# Mutations in a nanobody designed against phospholipase A2

The target was phospholipase A2 from Apis dorsata.

Target sequence: IIYPGTLWCGHGNVSSSPDELGRFKHTDSCCRSHDMCPDVMSAGESKHGLTNTASHTRLSCDCDDKFYDCLKNSSDTISSYFVGEMYFNILDTKCYKLEHPVTGCGKRTEGRCLNYTVDKSKPKVYQWFDLRKY

Starting nanobody, numbered sequentially: QVQLQESGGGLVQAGGSLRLSCTTSGFTFRIVLMSWFRQAPGEEREFVGAIFWNGRILDYADSVKGRFTISRDNAKNTFYLQMNSLKTEDTAVYYCAALALINPEDLDLIEYWGQGTQVTVSS

Co-folded model of the target and the binder:
Amino acid sequence: IIYPGTLWCGHGNVSSSPDELGRFKHTDSCCRSHDMCPDVMSAGESKHGLTNTASHTRLSCDCDDKFYDCLKNSSDTISSYFVGEMYFNILDTKCYKLEHPVTGCGKRTEGRCLNYTVDKSKPKVYQWFDLRKY
Amino acid sequence: QVQLQESGGGLVQAGGSLRLSCTTSGFTFRIVLMSWFRQAPGEEREFVGAIFWNGRILDYADSVKGRFTISRDNAKNTFYLQMNSLKTEDTAVYYCAALALINPEDLDLIEYWGQGTQVTVSS
């Protein structure tokens, strides 16, 4: 048996049988909400003055932050841990949002910025941001 | 051609130790998780433990926690199962398995299996 991964995010078939959803219900709910993100950038797409150079879709930071919290709030489930580890740590993607121009990073852990410094005297622009480690 | 090759099986006395190896080759997709399973005569195949490619442990079966340790050496494309304090109940064919990421866009996964290596624990 594949340990938890056969019915989770990225498979695309949310109409899979309810019986399979019974064991991964919360993880699948988090994935479905994440799939409904209204602001995404497909591989190679340019949007908001940015270009997604990754081989996979990247999302607004709001969607990825909600996904992170959804998975972390899932009690008792190895499947949420598996999905969180895959998406946030192994995939190592970025998200985008409007923010004042980034001037640097105040704290970095494992190659990820934990605290961005910004120039609040300038208008917000779309920029890429690291995801939190899961 | 994708291959997983187990080695290190054999006969060992109860209370002893054994280290199994699983060498991976021929993968064109990114491996994200490596697992050990075992199957005793007359039993269903059971999960033993799994490790993410980044070194974090996913889980161990309760029956082996504290006795078995999974580790990896990415430079050699090999991962290991260190089995300590072996019991006769640990007698089984041990299989390694890999999950590989086919399509990052969909997080689409495929599994590969090795052919197994016999471990026999005598009293």
């Amino acid at each position: 048996i594949i340990y938890p991964g056969t019915l989770w995010c990225g498979h695309g078939n949310v109409s899979s049988s309810p019986d399979e959803l019974g064991r991964f219900k919360h993880t699948d709910s988090c994935c479905r909400s994440h799939d409904m993100c209204p602001d995404v950038m497909s591989a190679g797409e340019s949007k908001h003055g940015l270009t997604n150079t990754a081989s996979h879709t990247r999302l607004s930071c709001d969607c990825d932050d909600k996904f992170y919290d959804c998975l972390k709030n899932s009690s008792d489930t190895i499947s949420s841990y598996f999905v969180g580890e895959m998406y946030f740590n192994i995939l190592d993607t970025k998200c985008y949002k409007l923010e004042h121009p980034v001037t640097g990073c105040g704290k970095r852990t494992e190659g990820r910025c934990l605290n961005y410094t910004v120039d609040k005297s300038k208008p917000k622009v779309y920029q890429w941001f690291d995801l939190r480690k899961y | 051609q994708v291959q997983l090759q187990e080695s290190g099986g054999g006969l060992v006395q109860a209370g002893g130790s054994l280290r199994l190896s699983c060498t991976t080759s021929g993968f064109t997709f990114r491996i994200v998780l490596m697992s050990w399973f075992r199957q005793a005569p007359g039993e269903e195949r059971e999960f033993v433990g799994a490790i993410f490619w980044n070194g974090r442990i996913l889980d161990y079966a309760d029956s082996v926690k504290g006795r078995f340790t999974i580790s990896r050496d990415n430079a050699k494309n090999t991962f290991y199962l260190q089995m300590n304090s072996l019991k006769t109940e640990d007698t089984a064919v041990y299989y390694c398995a890999a999950l590989a990421l086919i399509n990052p866009e969909d997080l689409d996964l495929i599994e590969y299996w090795g052919q197994g290596t016999q471990v026999t624990v005598s009293s």

Every structure and outcome described here was predicted by a model, not measured experimentally.

## R to I at position 30, I to P at 31, R to K at 56, E to D at 105

Binder R30 hydrogen-bonded to the target's I90 backbone, while neighbouring I31 made no stable contact. Binder R56 touched target Y81 and formed a salt bridge with E85, and binder E105 contacted target H56 and T57.

Against the starting design, the first incumbent, this variant lost on predicted affinity. K56 kept the salt bridge and D105 added a bond to the target's T57 backbone, but I30 and P31 lacked stable contacts. Losing hydrogen bonds to target I90 and, from binder I57, to target Y81 may have outweighed the gain.

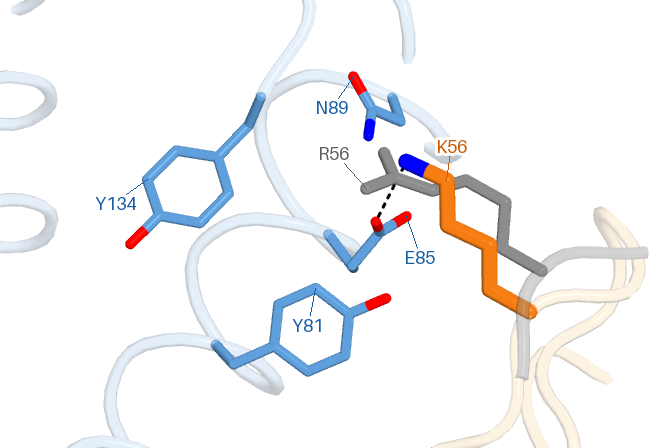
R (gray) to K (orange) at position 56, with target Y81, E85 and N89 in blue. In every panel, a dashed line is a polar contact in that particular model; the discussion ignores those that don't recur across predictions.

## N to L at position 54, L to F at 58, L to S at 107

In CDR2, N54 hydrogen-bonded to target E85, and L58 lay against target Y3, I78, Y81 and F82. In CDR3, L107 met target W8 and C9.

The predicted comparison with the incumbent came out far worse. No reliable complex emerged, so lost hydrogen bonding, crowding and reduced hydrophobic burial all remained possible causes.

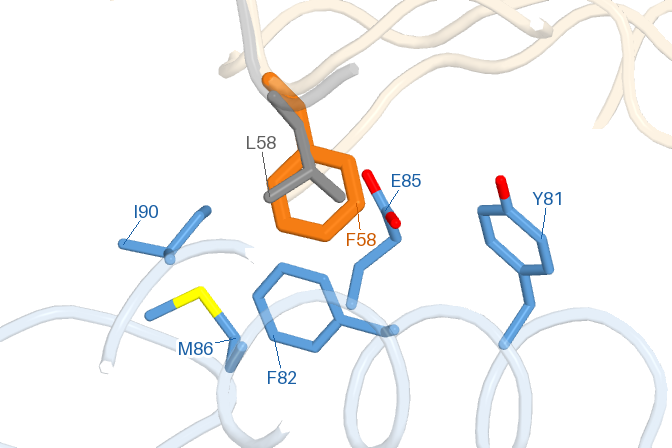
L to F at position 58 near target Y81 and F82, with the old binder superimposed on the new pose.

## F to Y at position 52, I to M at 57, D to H at 106

Binder F52 nestled among target Y81, F82, E85, M86 and I90. The binder's I57 backbone bonded to target Y81, and its D106 touched target G10.

Modelled binding was much weaker than the incumbent's. The pose was uncertain, although a largely hydrophobic patch might accommodate tyrosine's hydroxyl poorly.

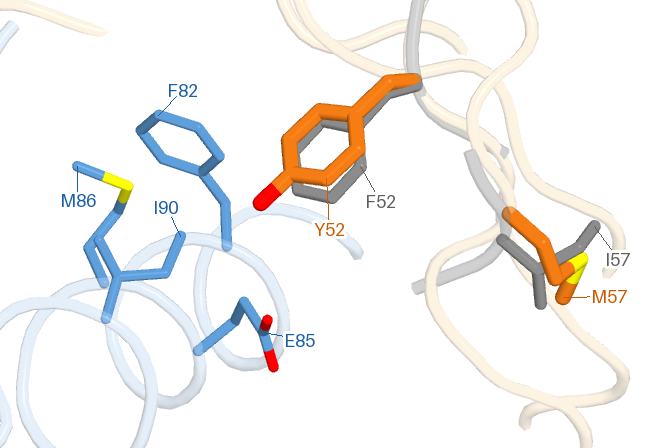
F to Y at position 52 and I to M at 57 near target F82 and E85, with the old binder overlaid on the new pose.

## F to I at position 52, E to V at 111

Binder F52 covered that same helical patch, while E111 in CDR3 touched target I2.

This variant lost heavily to the incumbent on predicted affinity. It could not be placed reliably, perhaps because isoleucine lacks the ring's broad packing surface.

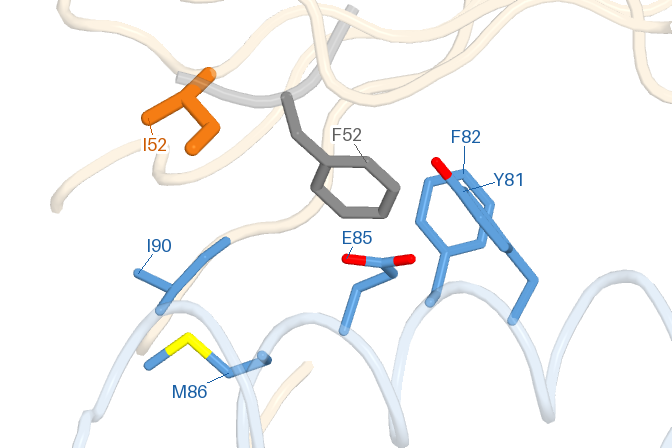
F to I at position 52, with target Y81, F82 and M86.

## R to H at position 56, L to R at 99, E to D at 105

Binder R56 paired with target E85. In CDR3, L99 touched target I2 and F82, and E105 hydrogen-bonded to target T57.

The prediction came out slightly better, making this variant the incumbent. Binder H56 hydrogen-bonded to target E85, and R99 touched target I1. The shorter D105 bonded to both the side chain and backbone of target T57. That plausibly helped, although it had not rescued the first variant.

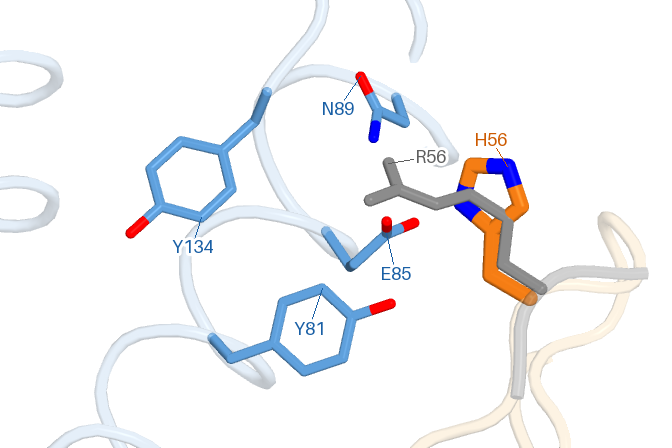
R to H at position 56, with target Y81 and E85.

## R to M at position 30, L to D at 33

In the incumbent's CDR1, R30 only grazed target I90 and L91, and L33 brushed target F82.

Binding was predicted to be far weaker than the incumbent's. With no dependable pose, contacts could not explain the loss.

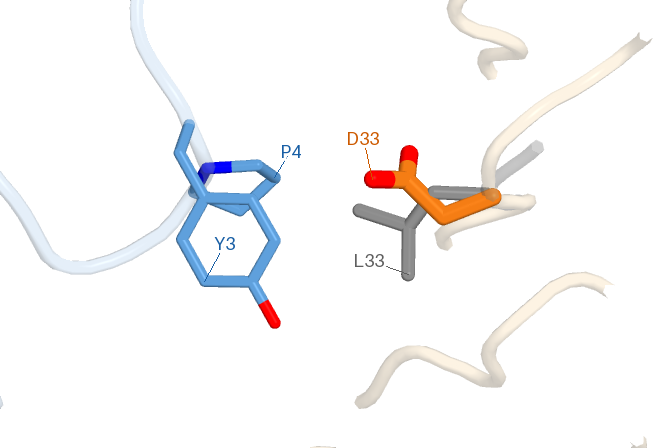
L to D at position 33 near target Y3 and P4, with the old binder superimposed on the new pose.

## M to S at position 34, D to E at 108

Binder M34 had no persistent target contact, and binder D108 scarcely reached target H11.

Against the incumbent, this variant lost by a wide margin on computed affinity. Its placement was unresolved. Position 34 usually faces a nanobody's core, so serine may have undermined support for CDR1.

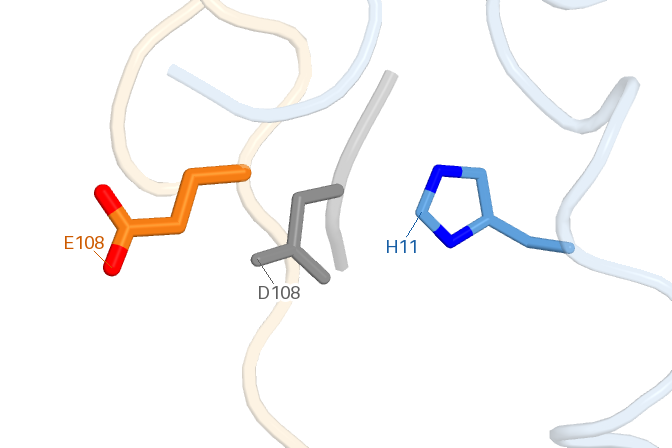
D to E at position 108, with target H11.

## F to S at position 29, L to D at 33, W to Y at 53, D to T at 106

Binder F29 and W53 lacked stable contacts. Binder L33 grazed target F82, and D106 skimmed the target's C9 to H11 loop.

The computed comparison slightly favored this variant, which became the incumbent. The new residues made marginal contact at most, but the pose shifted: binder R30 gained a bond to the target's L91 backbone, and binder V32 reached target F82. Any benefit was probably indirect.

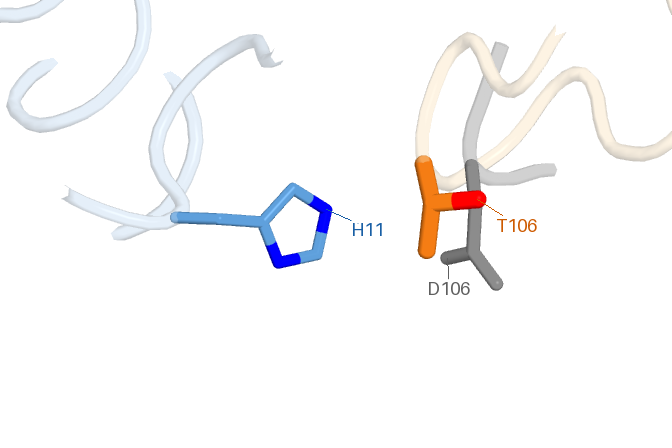
D to T at position 106, with target H11.

## R to L at position 30, R to D at 99, P to Y at 104, L to M at 107

Binder R30 bonded to the target backbone at I90 and L91. In CDR3, R99 now touched target Y3 and F82, P104 touched target H56 and L91, and L107 touched target C9 and M86.

Expected binding fell far below the incumbent's. No trustworthy pose remained; charge reversal at 99 or a bulky replacement for proline could have contributed.

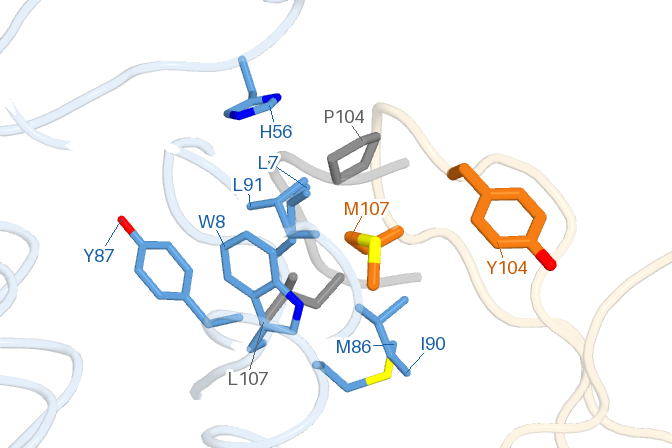
L to M at position 107 and P to Y at 104, with target H56, M86 and L91.

## R to W at position 30, F to R at 52, T to F at 106, L to M at 107

Binder R30 held target I90 and L91, and F52 rested against target Y81, F82 and E85. Binder T106 grazed target C9 and H11, while L107 met target C9 and M86.

The variant trailed the incumbent badly on predicted affinity. Its pose was unreliable, possibly because a flexible charged chain replaced the aromatic ring at 52.

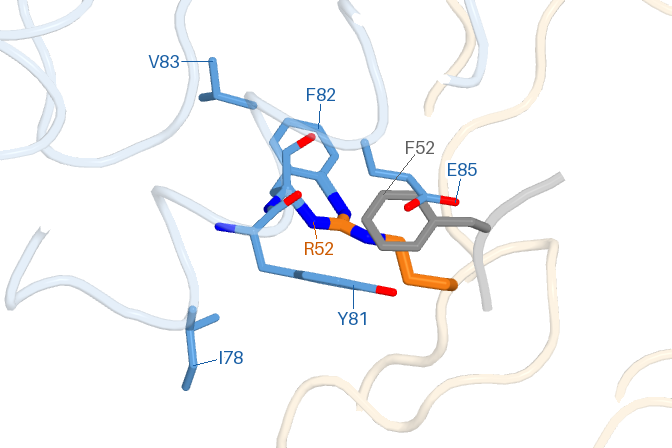
F to R at position 52, with target Y81, F82 and E85.

## V to I at position 32, D to M at 33, P to H at 104

Binder V32 contacted target F82 and M86, D33 brushed target F82, and P104 lay against target H56 and L91.

Relative to the incumbent, the prediction was far worse. In a shifted pose, I32 and M33 touched target F82, and H104 bonded to the target's I90 backbone. However, binder R30 lost both its bonds to the target backbone, and framework E44 approached target D19. The larger side chains may have displaced the binder, bringing like charges together.

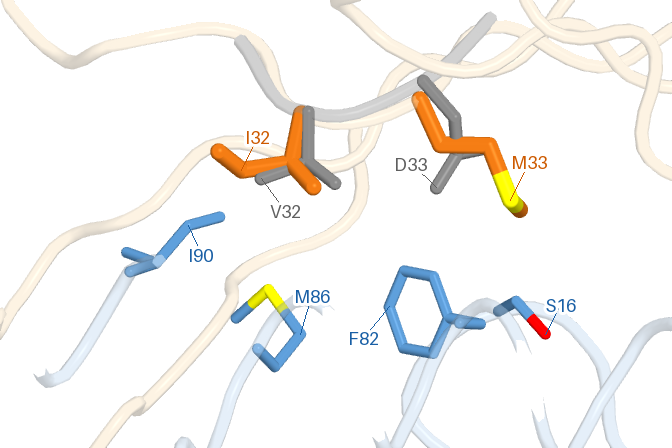
V to I at position 32 and D to M at 33 near target F82 and M86, with the old binder overlaid on the new pose.

## R to M at position 30, D to E at 108

Binder R30 hydrogen-bonded to the target backbone at I90 and L91, while D108 only brushed target H11.

Predicted binding was stronger than the incumbent's, and both mutations were carried forward. M30 packed against target I90 and L91 without those bonds, and E108 made no lasting contact. Methionine plausibly suited these aliphatic residues, although its earlier failure alongside D33 suggested dependence on the surrounding sequence. Tolerance of E108 here also cast suspicion on S34 in their earlier pairing.

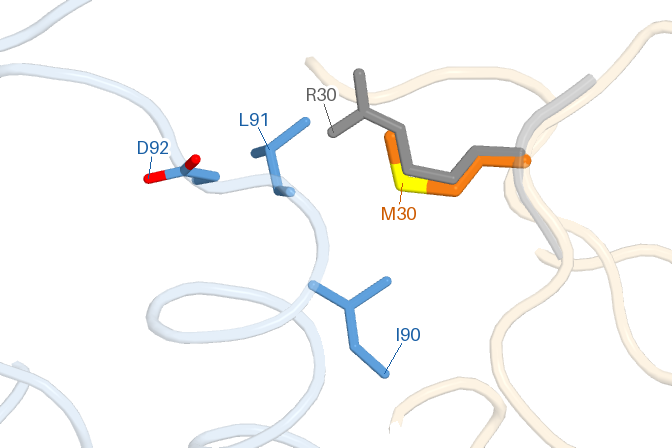
R to M at position 30, with target I90, L91 and D92.

## H to F at position 56, D to H at 105

Binder H56 hydrogen-bonded to target E85. Binder D105 touched the target's own H56 and bonded to its T57.

This variant lost decisively to the incumbent on modelled affinity. No convincing complex formed. Phenylalanine cannot supply the bond to E85, and histidine lacks the carboxylate that engaged T57, so both polar anchors may have suffered.

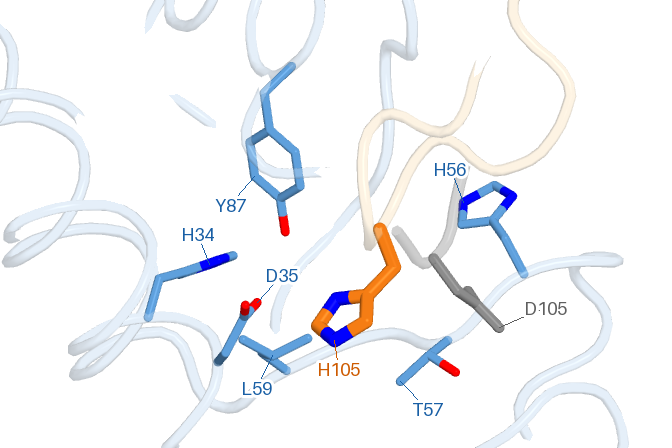
D to H at position 105, with target H34, H56 and T57.

## M to I at position 30, R to L at 99, P to I at 104, T to D at 106

Binder M30 touched target I90 and L91, while R99 bonded to target Y3 and lay against F82. Binder P104 met target H56 and L91, and T106 skimmed target C9 and H11.

The computed result was far worse than the incumbent's. The pose was uncertain, though losing the Y3 bond or proline's rigidity might have unsettled CDR3.

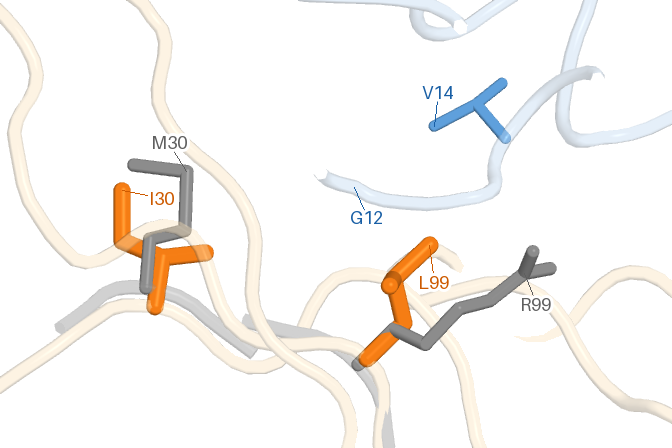
R to L at position 99 and M to I at 30, with target G12 and V14 and the old binder superimposed on the new pose.

## M to L at position 30, F to M at 52, P to F at 104, D to H at 105

Binder M30 and F52 covered helical target residues between Y81 and L91. Binder P104 and D105 both met target H56, with D105 also bonding to target T57.

Binding was expected to be much weaker than the incumbent's. With four interface residues changed and no reliable pose, no single cause could be assigned.

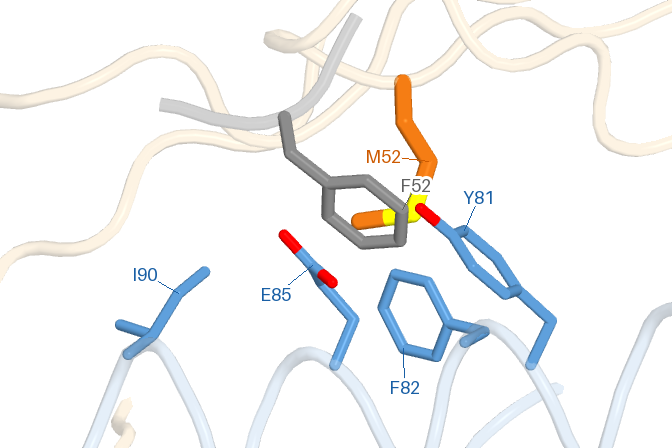
F to M at position 52, with target Y81, F82, E85 and I90.

## The final design and what the predictions favored

The best design was the incumbent established by R to M at position 30 and D to E at 108. It also retained S29, D33, Y53, H56, R99, D105 and T106. Its predicted binding far exceeded the starting design's, with moderate confidence in the interface.

Final sequence: QVQLQESGGGLVQAGGSLRLSCTTSGFTSMIVDMSWFRQAPGEEREFVGAIFYNGHILDYADSVKGRFTISRDNAKNTFYLQMNSLKTEDTAVYYCAARALINPDTLELIEYWGQGTQVTVSS

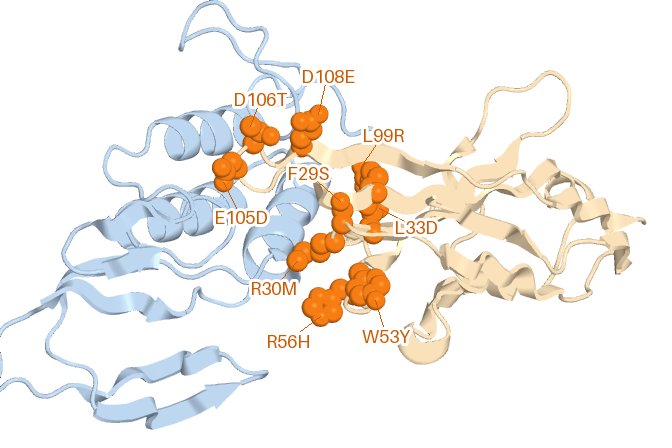
The final complex, with the target pale blue, the binder pale orange and mutated side chains as orange spheres.

The predictions favored hydrophobic coverage of the target's helical Y81 to L91 surface by binder M30, V32, F52, L58, P104, L107 and L109. Polar anchors complemented it: hydrogen-bonding side chains at 54 and 56 for target E85, arginine at 99 for target Y3, a short carboxylate at 105 for target T57, and the I57 backbone for target Y81.

They disfavored replacing the binder's aromatic F52 or rigid P104, removing its polar anchors at 54, 56 or 105, and shrinking the presumably buried M34. Because every variant combined mutations, these preferences for individual positions remained inferences.